Engineer: The target is thioredoxin from Eleusine coracana subsp. coracana.

Target sequence: MLRISFRASVMAAGIADEKKPAVFYYTAVWCGPCRAIAPVISKLSDMYPSIPVYKVDIDMDGLGSKLGPLKIFSVPTFHFYHKGEKASEVVGADVKKLEAAMENLHK

Starting minibinder: ENPFEELERILGPETFRLFRRLMRRLGLSEEEMREVARVILRIMRANNPDQAEFYRRLFRRYADDPEEFREFIQELLKRQ

Co-folded model of the target and the binder:
Amino acid sequence: MLRISFRASVMAAGIADEKKPAVFYYTAVWCGPCRAIAPVISKLSDMYPSIPVYKVDIDMDGLGSKLGPLKIFSVPTFHFYHKGEKASEVVGADVKKLEAAMENLHK
Amino acid sequence: ENPFEELERILGPETFRLFRRLMRRLGLSEEEMREVARVILRIMRANNPDQAEFYRRLFRRYADDPEEFREFIQELLKRQ
């Protein structure tokens, strides 16, 4: 289930729940590839309801100084967290890598 | 070979002038600026599709706060 949270910008700087996996999806309203991949993200979120997907708009106030430390150098970028650690990432609108990363995170 | 010419071609001359101005405000040497340009070009080529709009907006966004941009550049350079 895709979740949109105003607190996602704060959570992107840290891990909110070390016991559960999570995905941080960094996007922007002007990002064409982000719009193109949106249906895939929605489908994957529905397929793995135990894994929250947080949509993070990089243009939100206070996030600018976090882009470097978070290693967000393009959009879309997906960070996959397991047990409080970033287990993997997918950079770009790569459906196959997204599907694989979600499956691996669910295992 | 010339990352400035290629970056200017992709981003446009206005955005490229902003890039160079911001790098100079951060105190980067000419060679450091070239390396930043090379890394950005690699990112734009590696991601499908082209991410030029990301960098156009990034440079405009940090025009009034170059110190916030410094940490972004530091992390970007680690991606060699």

Analyst: All structures and binding effects discussed here come from computational prediction, not measurement.

Engineer: What does Arg61→Lys/Arg79→Gln do to the binder?

Analyst: It is predicted to be neutral, so the starting design remains the reference, our best so far. Lys61 gives up arginine's salt bridge, backbone hydrogen bond and packing with target Asp59, suggesting these are dispensable. Gln79 still rests on target Phe73.

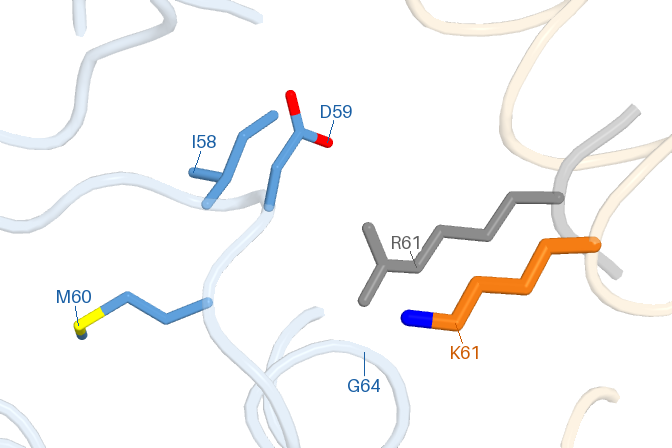
Arg61→Lys, with the old side chain in gray, the new in orange, and target Ile58, Asp59, Met60 and Gly64 in blue. The close-ups each come from a single predicted structure, whose polar contacts are dashed; only those that persist from model to model count as bonds in the text.

Engineer: And Glu53→Lys/Phe72→Ile?

Analyst: Predicted affinity is far lower, with no reliable binding pose. In the reference, Glu53 lies against target Trp30, and Phe72 against target Leu67, Gly68 and Phe73. Isoleucine may cover that patch less well than a ring, but either edit could be responsible.

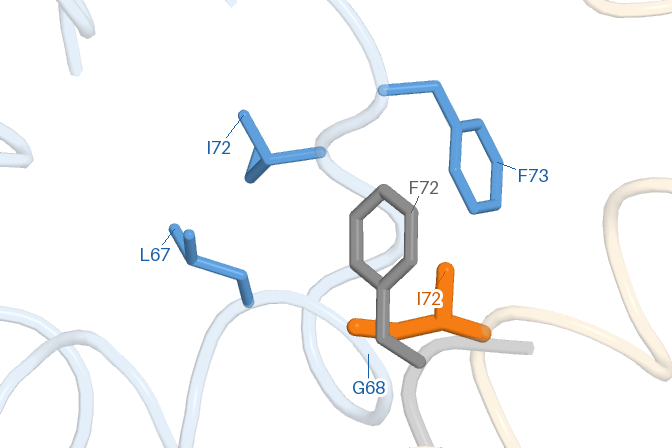
Phe72→Ile beside target Leu67, Gly68, Ile72 and Phe73.

Engineer: What about Glu53→Asp/Arg79→His?

Analyst: Predicted affinity is essentially unchanged, and the reference stays. Asp53 keeps the contact with target Trp30, and His79 with target Phe73, so neither contact seems to need the original side chain.

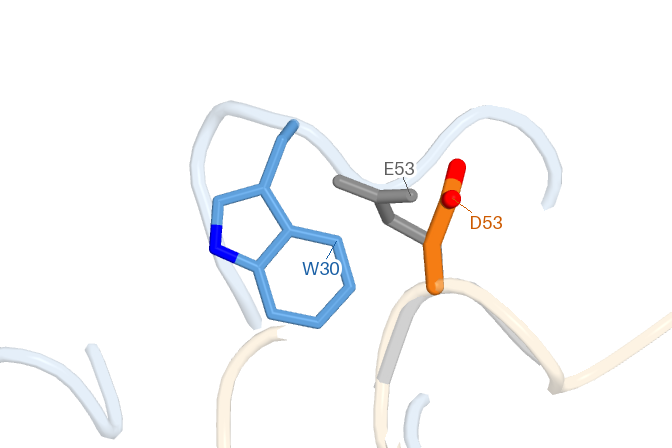
Glu53→Asp beside target Trp30.

Engineer: How does Arg45→Asp/Asn47→Gly/Phe72→Trp/Arg79→Ser fare?

Analyst: This mutant is a predicted loss. Gly47 drops the hydrogen bond to target Ser74, and binder Arg61 loosens its hold on target Asp59. Yet Trp72 and Ser79 keep their packing, and Trp72 and binder Asp50 gain hydrogen bonds to the backbones of target Ile72 and Gly32, respectively. Position 45 stays off the interface. Glycine may destabilize its helix, or tryptophan may be too bulky, but neither is isolated.

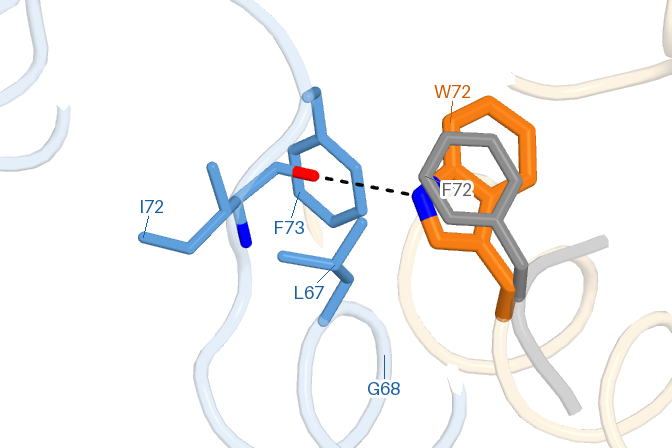
Phe72→Trp with target Leu67, Gly68, Ile72 and Phe73.

Engineer: What happens with Arg57→Ile/Glu71→Gln?

Analyst: Predicted affinity is lower. Ile57 still meets target Trp30, and Gln71 target Pro69. Binder Arg61 loses its hydrogen bond and packing with target Asp59, but that was tolerated earlier, so the contacts leave this result unexplained.

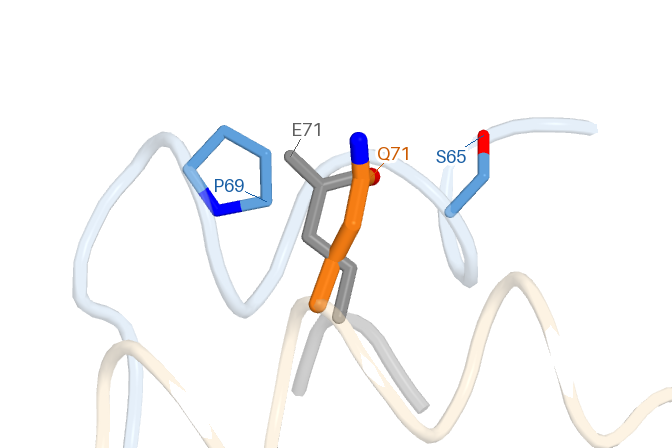
Glu71→Gln near target Ser65 and Pro69.

Engineer: And Asn47→His/Arg57→Ser/Leu58→Val/Arg79→Tyr?

Analyst: The set is predicted to be neutral and is not kept. His47 trades a hydrogen bond to target Ser74 for packing against target Val91, while Ser57 leaves target Trp30 and hydrogen-bonds to target Asp59. Val58 still only grazes target Leu67, and Tyr79 stays on target Phe73. These exchanges may balance out.

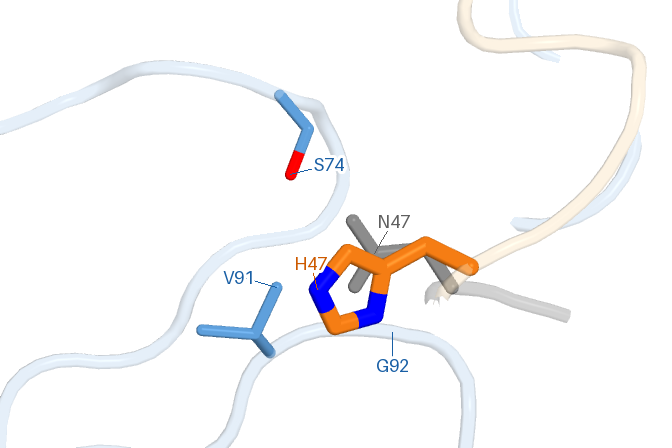
Asn47→His with target Ser74, Val91 and Gly92.

Engineer: What comes of Ile43→Met/Phe54→Leu?

Analyst: A large predicted loss, and the binder cannot be placed with confidence. In the reference, Ile43 touches target Phe73, while Phe54 nestles among target Trp30, Ile58, Phe73, Ser74 and Val75. Leucine plausibly underfills this largely hydrophobic site, though Met43 may contribute.

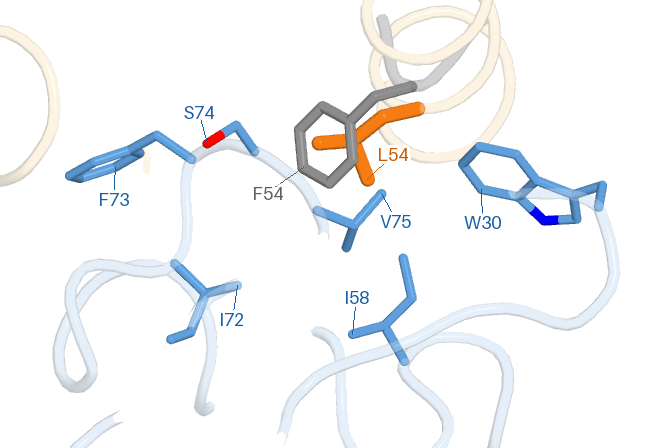
Phe54→Leu among target Trp30, Ile58, Ile72, Phe73, Ser74 and Val75.

Engineer: How about Gln51→Leu/Phe54→Val?

Analyst: It is predicted to be strongly deleterious, leaving no trustworthy pose. Leucine's side chain cannot reproduce Gln51's hydrogen bond to the backbone of target Val75, and valine is much smaller than Phe54 and less suited to a helix. Either could account for it.

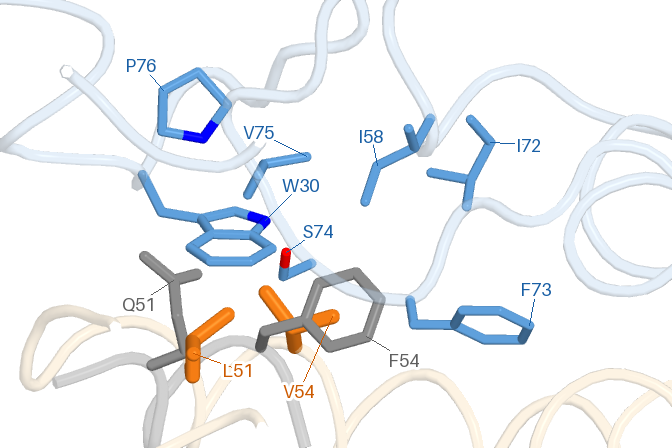
Gln51→Leu/Phe54→Val with target residues including Trp30, Phe73, Ser74 and Val75.

Engineer: And Arg57→Gly/Leu76→Lys?

Analyst: Predicted affinity is much lower, and no convincing complex emerges. The reference has Arg57 against target Trp30 and Leu76 against target Phe73. Glycine removes a side chain and may loosen the helix, while lysine brings charge to a nonpolar contact. Their effects cannot be separated.

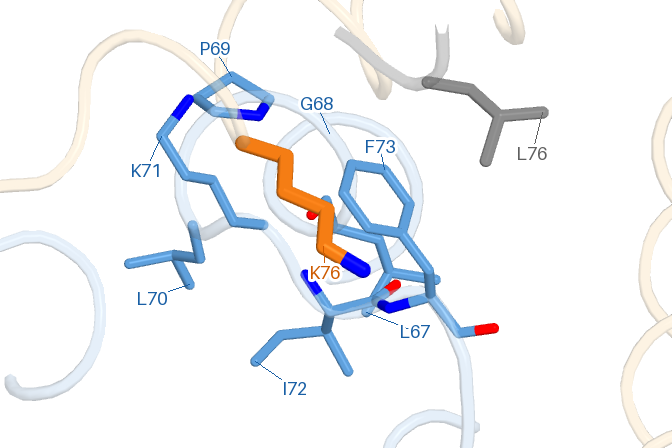
Leu76→Lys, overlaid on the reference pose, with target Leu67 through Phe73.

Engineer: What does Tyr62→Leu/Leu76→Ser give?

Analyst: A large predicted loss, with the binding pose uncertain. Binder Tyr62 normally lies against target Gly64 and hydrogen-bonds to its backbone, and leucine lacks the hydroxyl for that. Small, polar Ser76 would probably also cover target Phe73 poorly.

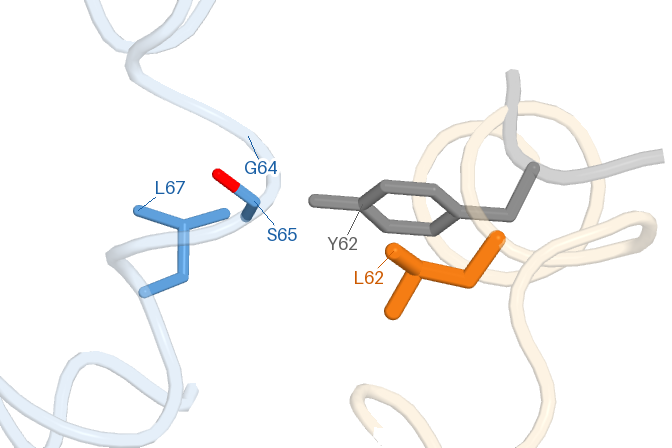
Tyr62→Leu near target Gly64, Ser65 and Leu67.

Engineer: What about Asp50→Ala/Arg79→Ser?

Analyst: Predicted affinity is higher, and this mutant becomes the reference. Asp50 had no stable contact, whereas Ala50 sits against target Pro33. Ser79 retains target Phe73, though binder Ile43 loses it and binder Arg61 sheds part of its contact with target Asp59. A methyl group probably suits proline's nonpolar ring better than a carboxylate does, but the gain belongs to the pair.

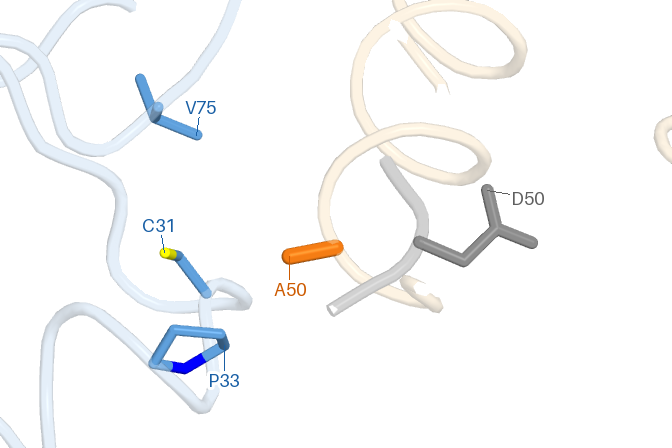
Asp50→Ala, with the old binder overlaid on the new pose, near target Cys31, Pro33 and Val75.

Engineer: And Thr15→Ala/Met33→Gln/Val39→Ala/Asn48→Gly?

Analyst: These are predicted to be beneficial together, and all join the reference. None of the new residues steadily touches the target. Gly48, in a loop, gives up a glancing contact with target Pro33, and binder Ile43 regains target Phe73. The binder may settle differently, but the contacts offer little explanation.

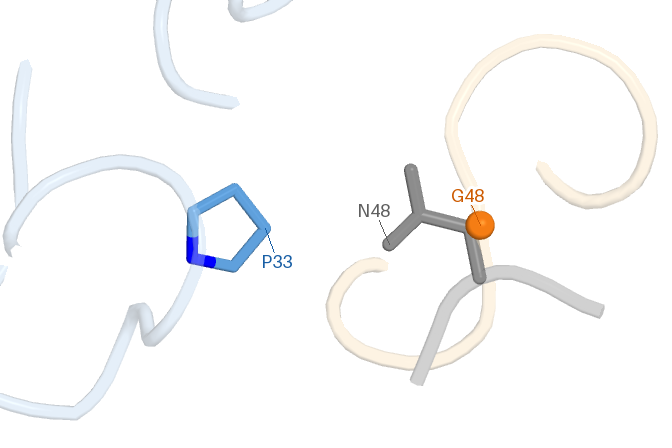
Asn48→Gly near target Pro33.

Engineer: How does Ala50→Ser/Glu53→Asn compare?

Analyst: It is predicted to be deleterious. Ser50 only brushes target Pro33 and Trp30, while Asn53 stays against that tryptophan. Weaker nonpolar packing on the proline is a plausible cause, though Asn53 cannot be excluded.

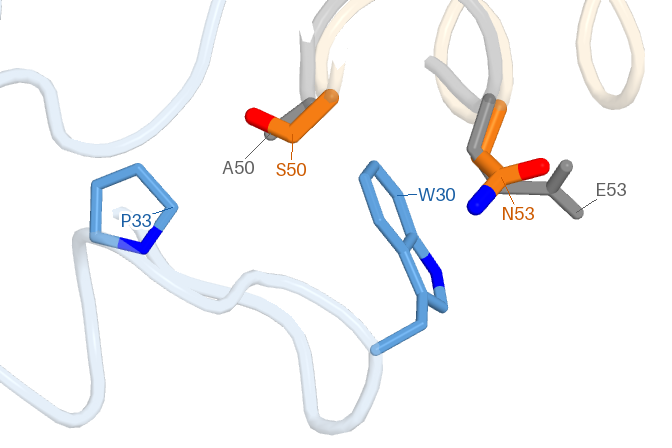
Ala50→Ser/Glu53→Asn beside target Trp30 and Pro33.

Engineer: And Ala50→Leu/Glu53→Asp/Phe54→Tyr/Glu68→Arg?

Analyst: Predicted affinity is far lower. The contacts do not show why: Leu50, Asp53 and Tyr54 keep their partners, Arg68 still skims target Ser65, and Tyr54 even adds a hydrogen bond to the backbone of target Ile72. Burying a hydroxyl at 54, crowding at 50 or reversing the charge at 68 might each carry a cost.

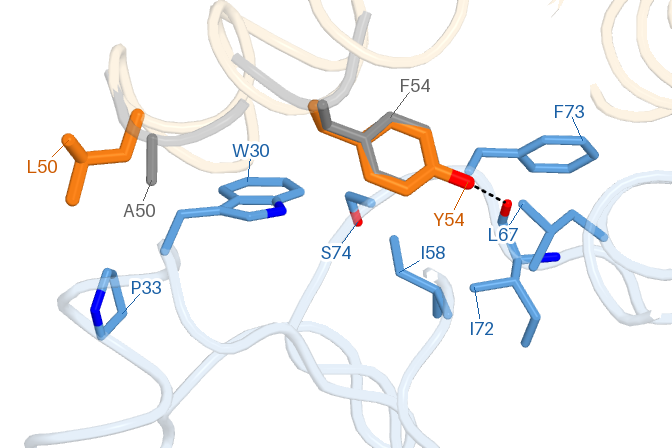
Ala50→Leu/Phe54→Tyr with target residues including Trp30, Pro33, Ile72 and Phe73.

Engineer: What happens with Asn47→Glu/Glu53→Gln?

Analyst: No real change is predicted, so the reference stands. Glu47 shifts from target Ser74 to Val91, as histidine did, and Gln53 remains on target Trp30. A negative charge at 53 appears unnecessary.

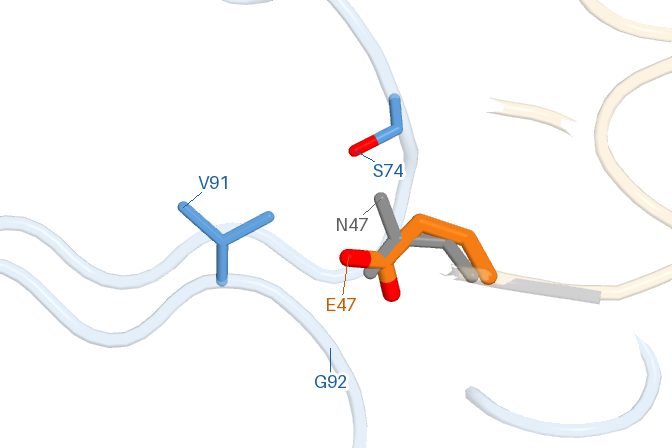
Asn47→Glu with target Ser74, Val91 and Gly92.

Engineer: What about Met23→Ala/Phe72→Tyr?

Analyst: That is a predicted gain, and both edits are kept. Tyr72 preserves the packing with target Leu67, Gly68 and Phe73 and adds a hydrogen bond to the backbone of target Ile72. Binder Ala23 is off the interface, and binder Glu68 now rests against target Ser65. Trp72 also bonded to that backbone in a mutant with lower predicted affinity, so tyrosine may fit better, though the accompanying edits differ.

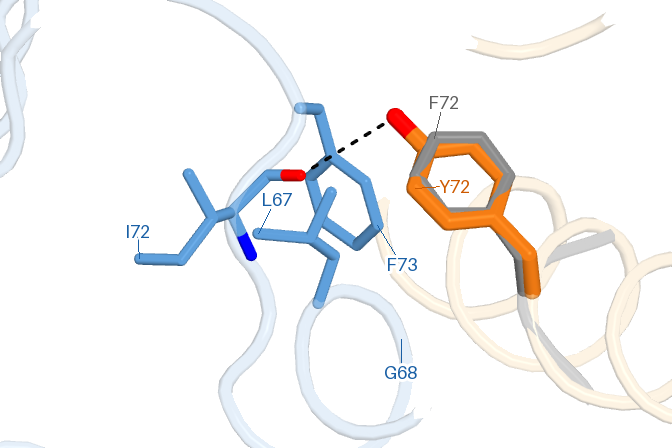
Phe72→Tyr beside target Leu67, Gly68, Ile72 and Phe73.

Engineer: Which design is best overall?

Analyst: This last reference, with predicted affinity far higher than at the start and a confidently modelled interface. It carries Thr15→Ala/Met23→Ala/Met33→Gln/Val39→Ala/Asn48→Gly/Asp50→Ala/Phe72→Tyr/Arg79→Ser.

Final sequence: ENPFEELERILGPEAFRLFRRLARRLGLSEEEQREVARAILRIMRANGPAQAEFYRRLFRRYADDPEEFREYIQELLKSQ

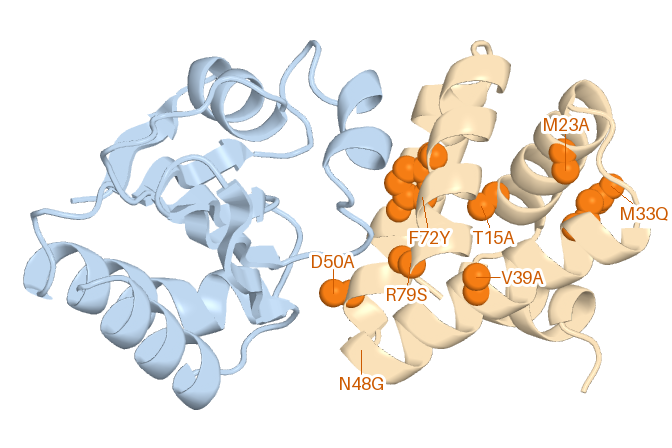
The final complex, with the target in pale blue, the binder in pale orange and side chains that differ from the start as orange spheres.

Engineer: What does this target want from a binder?

Analyst: The predictions favor helices that cover the target's loop residues Trp30 and Phe73 and hydrogen-bond to nearby backbone. Binder Phe54 is central, with Ile43, Tyr72 and Leu76 also gathered around target Phe73. Binder Gln51, Tyr55, Tyr62 and Tyr72 reach the backbones of target Val75, Phe73, Gly64 and Ile72, respectively.

On the binder, they favor phenylalanine at 54, tyrosine at 62 and 72, glutamine at 51, leucine at 76, and a small nonpolar residue at 50 facing target Pro33. Positions 47, 53 and 79 accept several polar side chains. They disfavor replacing the aromatic rings at 54, 62 or 72 with aliphatic groups, tyrosine at 54, polar residues at 76, and glycine at helical positions 47 and 57. Since every mutant combines edits, these preferences for individual positions remain inferences.